Side-chain replacements in a nanobody against a ChsH2 zinc ribbon protein

The starting design is a 112-residue nanobody (VHH), modelled against a ChsH2 rubredoxin-like zinc ribbon domain-containing protein from Sphingomonadaceae.

Target, possibly one domain of the protein: MTGGDALLQRCRTCGTALYPRREICSRCLSGDLADLDVAGIPATMIALTTLHITHEPSLRPLLPLRIGTAVLADGLKLIAYAAPAVATGDAVLLSVVADPDGMPVMIAAGRPIAATGLADALNEGEEG

Starting nanobody: EVQLVESGGGLVQAGGSLRLSCVASGIFFSNSVLAWYRQPPGNERDWVATISADKPLYADSVKGRFTVSRDNAKNTLYLQMNSLEPEDTATYYCWDFWRQIWGQGTLVTVSS

Numbering is sequential along each chain, with no antibody scheme. The nanobody's CDR2 lies against target strands, with T50 on L93, K55 on A91, and L57 along A91, V92 and L93. Its S52 and CDR1 residue V33 meet target P42. In CDR3, F97 covers target L36 and I41, while W98 rests on G15 and T16 and makes a backbone hydrogen bond to R10. From the framework, D46 forms a salt bridge with target R111, and W47 lies against L93, R111 and P112.

All structures and binding effects here are computed, not measured. Each trial modifies the reference, meaning the best design so far.

1. For the F29Y, T50S, F97N variant, predicted binding deteriorates sharply. No reliable pose emerges. Y29 adds a hydroxyl to a CDR1 ring that grazed target T13, S50 drops a methyl beside target L93, and N97 offers a polar amide to target L36 and I41. Lost hydrophobic contact is a plausible cause, but the effects cannot be separated.

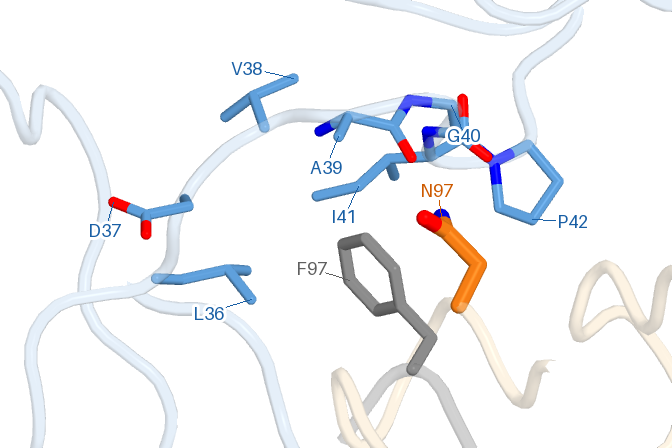
F97N near target L36, I41 and P42, with the old side chain gray, the new one orange and target residues blue. Dashes in these pictures mark polar contacts in a single prediction; the text follows the consensus of the predictions, so the two can differ.

2. The L57E, F97Y, W98F variant, modelled with the target, is seemingly a much weaker binder. Its placement is uncertain. E57 brings charge to the nonpolar target stretch A91 to L93, which may be costly. Y97 adds a hydroxyl near target L36 and I41, and F98 offers a smaller ring to target G15 and T16.

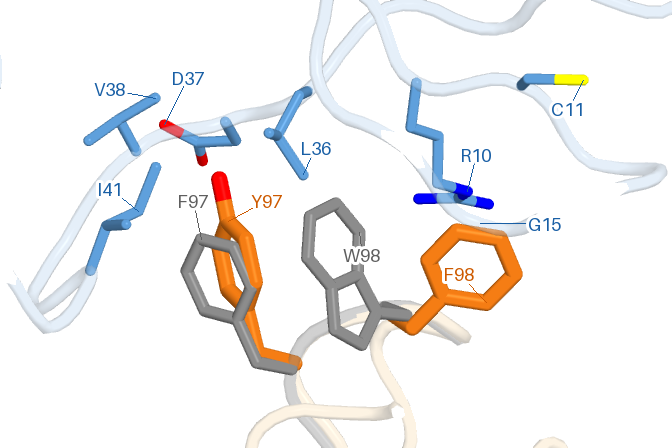
W98F and F97Y, overlaid on the earlier pose, near target R10, G15, L36 and I41.

3. My guess from the modelling is that N31T, S52M and L57D together weaken binding greatly. The variant finds no convincing fit. N31, in CDR1, only brushed target R27. M52 needs more room at target P42, and D57 puts a carboxylate where leucine covered target A91 to L93, so either could be responsible.

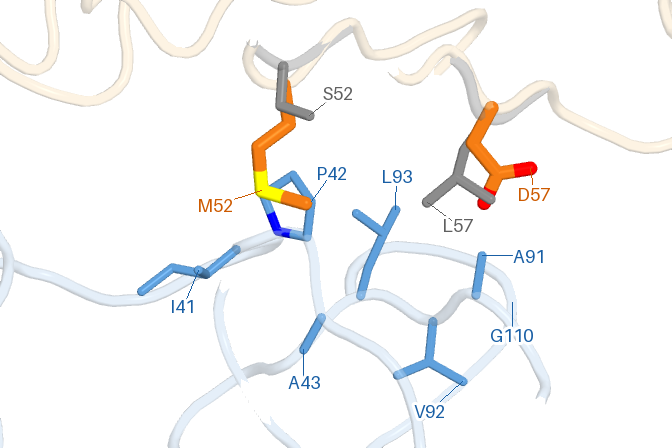
S52M and L57D, overlaid on the earlier pose, near target P42, A91, V92 and L93.

4. N31D, S52R and R99E yield a binder predicted to grip far less firmly than the reference. D31 and E99 might seem to complement target R27 and R10, but the original residues hardly reached those arginines, and no dependable pose results. Long, charged R52 may also suit target P42 poorly.

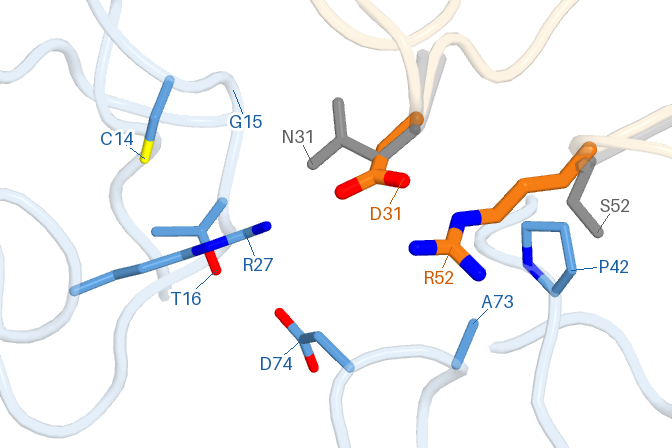
S52R and N31D, overlaid on the earlier pose, near target R27 and P42.

5. Taken alone, F29L is expected to bind much less tightly than the reference. The model cannot settle on a pose. F29 only skimmed target T13, so the contacts do not explain this. Perhaps the aromatic ring helps shape CDR1.

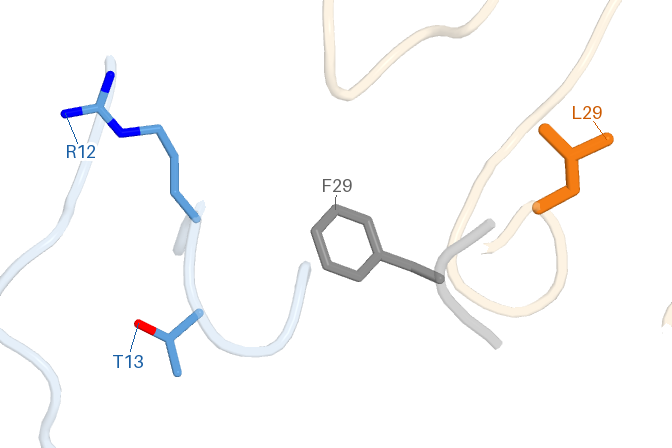
F29L, overlaid on the earlier pose, near target R12 and T13.

6. With V33M, L57V and F97M, predicted binding falls steeply. No trustworthy complex forms. Flexible methionines replace the residues on target P42 and on L36 and I41, while V57 has less reach toward target A91 to L93. Staying hydrophobic is apparently not enough.

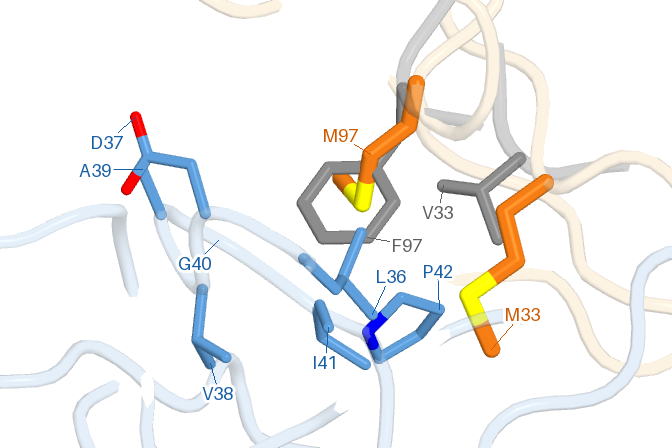
F97M and V33M near target L36, I41 and P42.

7. Modelled in complex, the V33L variant looks like a far weaker binder. Valine rested on target P42, whereas the leucine variant has no clear pose. Leucine is longer and branches farther from the backbone, so its shape may fit badly here.

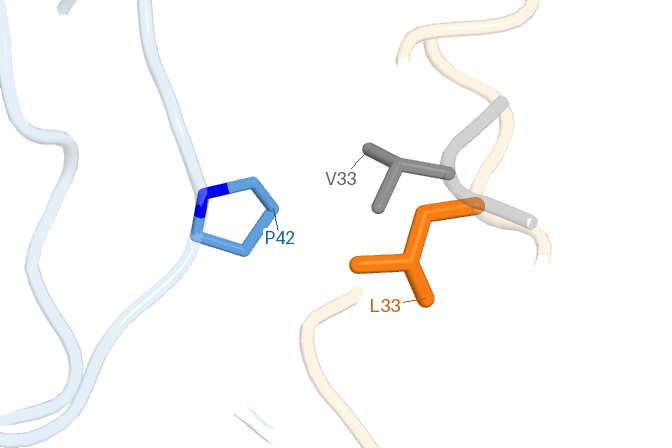
V33L beside target P42.

8. I expect K55L, R99Q and Q100N together to weaken binding considerably. The pose becomes unreliable. L55 replaces the lysine on target A91, Q99 removes a charge near target R10, and N100 shortens a CDR3 residue that skimmed target R10, L36 and D37. These modest contacts point to no clear culprit.

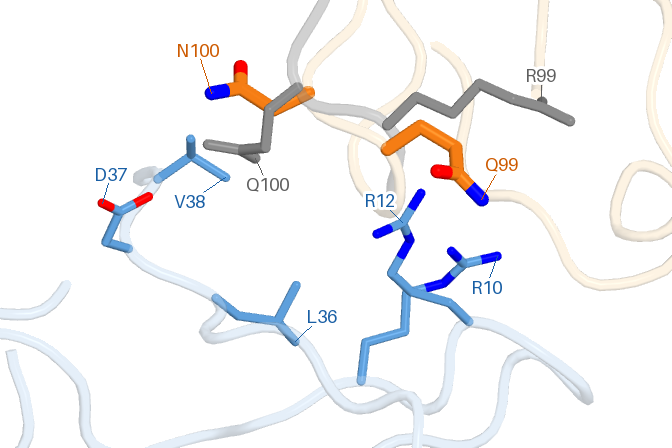
Q100N and R99Q near target R10, L36 and D37.

9. S52W gives a binder whose computed grip is much looser than the reference's. Serine sat against target P42, and with tryptophan no credible pose remains. Aromatic rings often stack well on proline, but this position may lack the room.

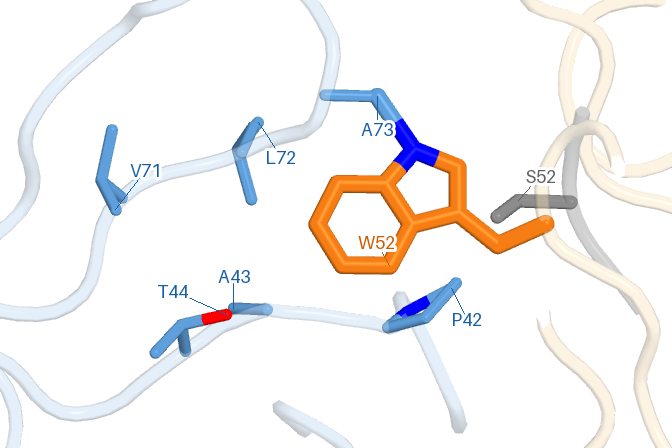
S52W near target P42, A43 and L72.

10. The F29Q, T50F, W98T variant is predicted to bind far less tightly than the reference. It docks without any certainty. Q29 removes the ring near target T13, F50 adds bulk at target L93, and T98 gives up the broad indole over target G15 and T16. Any of these could contribute.

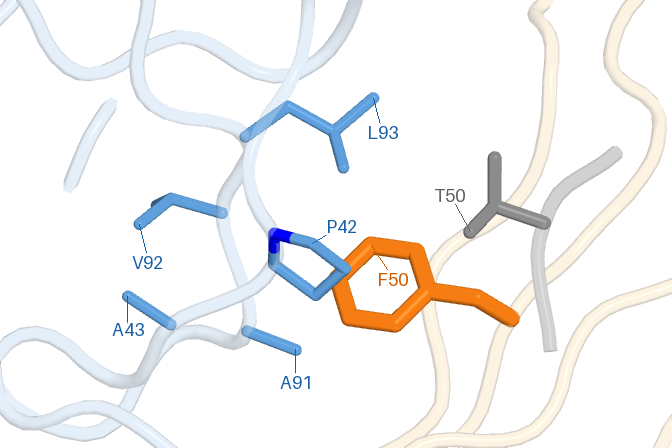
T50F near target P42, A91 and L93.

11. For the K55M variant, computed binding improves greatly. It becomes the reference. Methionine touches target A91 more lightly than lysine did, so that contact does not explain the gain. Elsewhere, binder F29 settles onto target T13 and G15 and binder Q100 onto target R10, while T50 leaves target L93. Removing a charge beside a nonpolar strand may let the nanobody seat better.

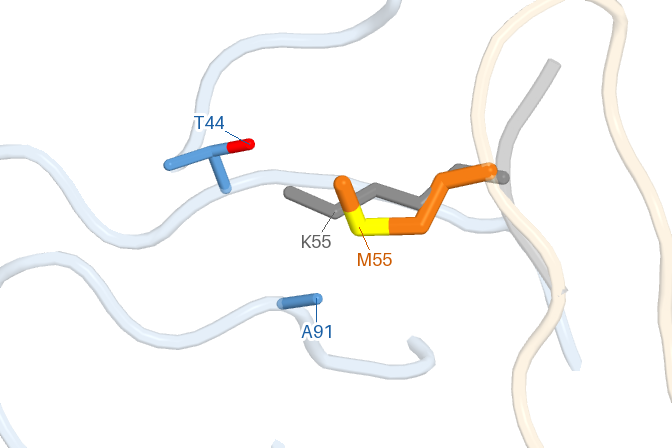
K55M near target T44 and A91.

12. The modelled F29M, L57N, R99I variant appears to be a much weaker binder. No firm pose survives. M29 removes a ring that now covers target T13, C14 and G15, and N57 brings an amide to target A91 and L93. Both look more consequential than I99, since R99 scarcely met target R10.

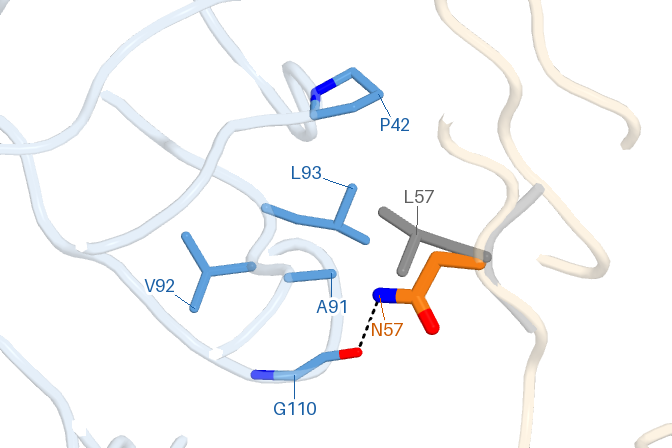
L57N near target A91, V92 and L93.

13. My reading of the prediction is that V33L, now alongside M55, weakens binding severely. Valine's contact with target P42 again gives way to an uncertain pose. As in trial 7, leucine seems to be a poor shape for this spot.

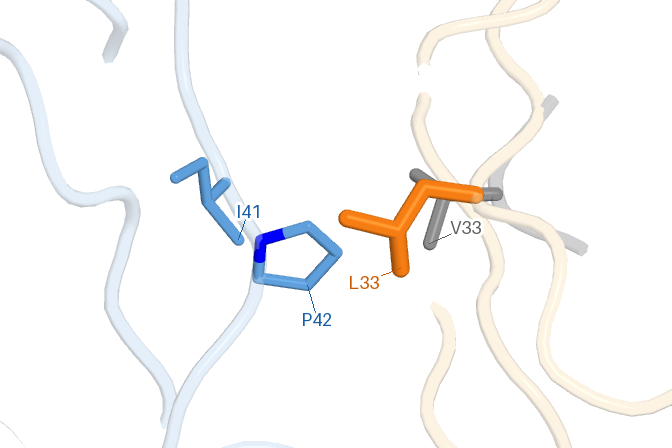
V33L near target I41 and P42.

14. S52E yields a binder expected to hold the target less firmly than the reference. Glutamate still lies against target P42, and binder T50 regains target L93, but F29 slips off target T13 and Q100 off target R10. A larger, charged side chain here may nudge the whole nanobody.

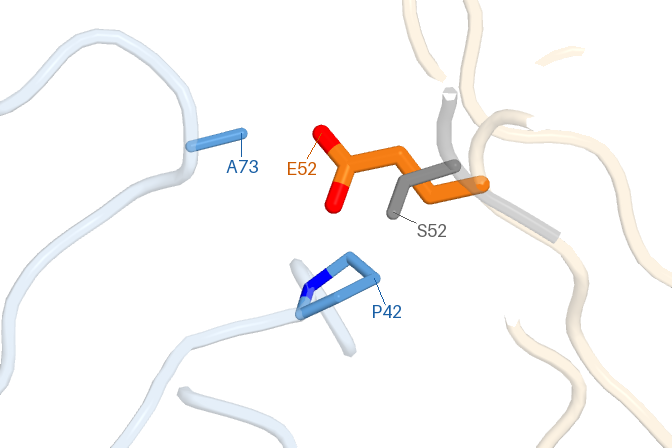
S52E near target P42 and A73.

15. Taken together, V33W, L57F and F97L give a variant predicted to bind more tightly than the reference. All are carried forward with M55. Valine met only target P42, while W33 spans L36, I41, P42 and L72. F57 keeps target A91 and L93 and adds P42 and V92. L97 retains target G40 but gives up L36, V38 and I41, and binder Q100 trades target R10 for a hydrogen bond to the D35 backbone. The smaller residue at 97 may make room for the tryptophan, though no replacement is isolated.

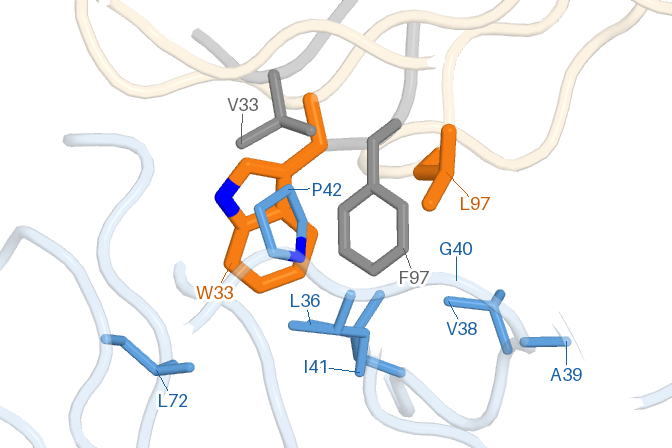
F97L and V33W near target L36, G40, I41, P42 and L72.

16. For the W33L, F57L, L97I variant, predicted binding worsens drastically. The model offers no secure pose. The rings covering target L36, I41, P42, L72 and A91 to L93 are gone, and I97 changes the branching beside target G40. Lost coverage is a likely reason, and leucine at 33 has already fared badly alone.

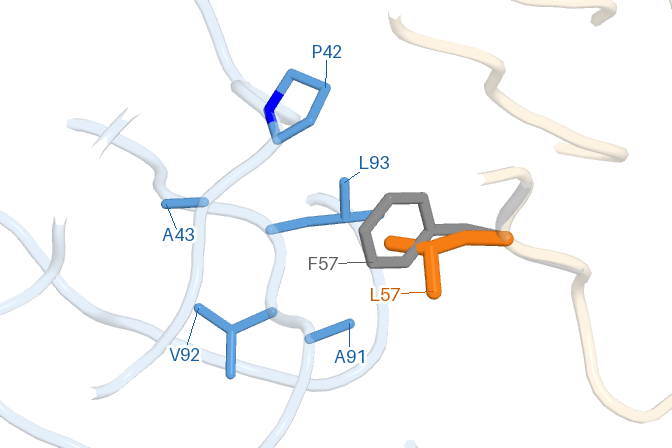
F57L, overlaid on the earlier pose, near target P42, A91, V92 and L93.

17. In the modelled complex, the F29I variant is seemingly a far weaker binder. Phenylalanine lay on target C14 and G15, but isoleucine makes no lasting contact. Binder L97 gains target I41, yet W33 loses target L36, F57 loses target P42, and the D46 salt bridge to target R111 breaks. The ring at 29 may steady the whole arrangement.

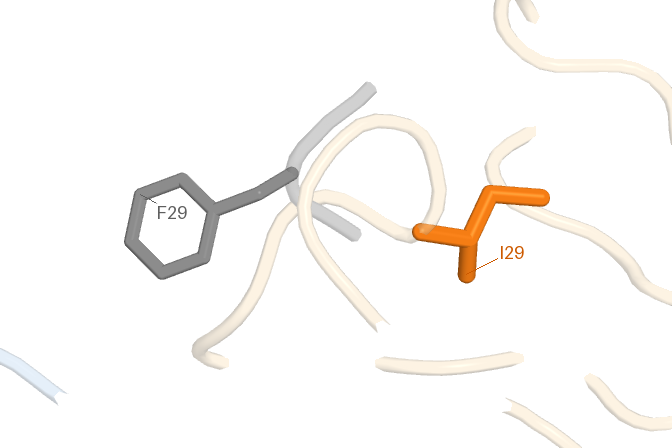
F29I, with the old binder overlaid on the new pose and no target residue near enough to draw.

The best design overall comes from trial 15 and carries V33W, K55M, L57F and F97L. It is predicted to bind far better than the start, with moderate confidence in the modelled interface.

Final nanobody: EVQLVESGGGLVQAGGSLRLSCVASGIFFSNSWLAWYRQPPGNERDWVATISADMPFYADSVKGRFTVSRDNAKNTLYLQMNSLEPEDTATYYCWDLWRQIWGQGTLVTVSS

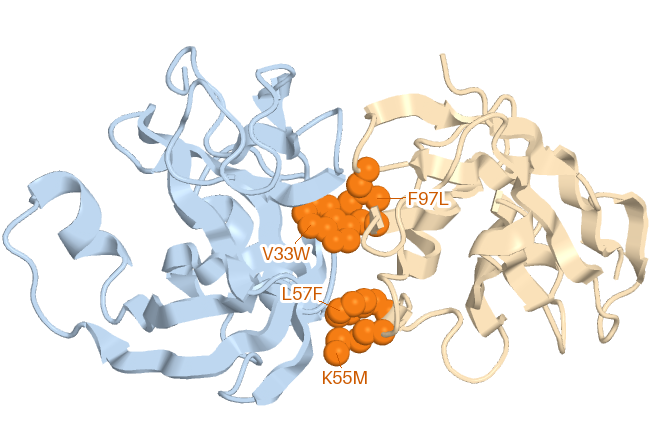
The final complex, with the target pale blue, the binder pale orange and side chains that differ from the start as orange spheres.

For this target, the predictions favor broad aromatic coverage of the hydrophobic surface around P42. On the binder, that means W33 over target L36, I41 and L72 and F57 along target A91 to L93, with the smaller L97 beside them, a set supported only in combination. Single replacements support methionine over lysine at 55, a small serine at 52, and phenylalanine at 29 against target C14 and G15.

Binder D46 and W47 at target R111, T50 at L93, W98 from R10 to A17, and Q100 at the D35 backbone complete the interface, though none was tested alone. The predictions argue against leucine at 33, leucine or isoleucine at 29, and bulk or charge at 52. Polar or acidic residues at 57 also look unfavorable, although they appeared only alongside other replacements.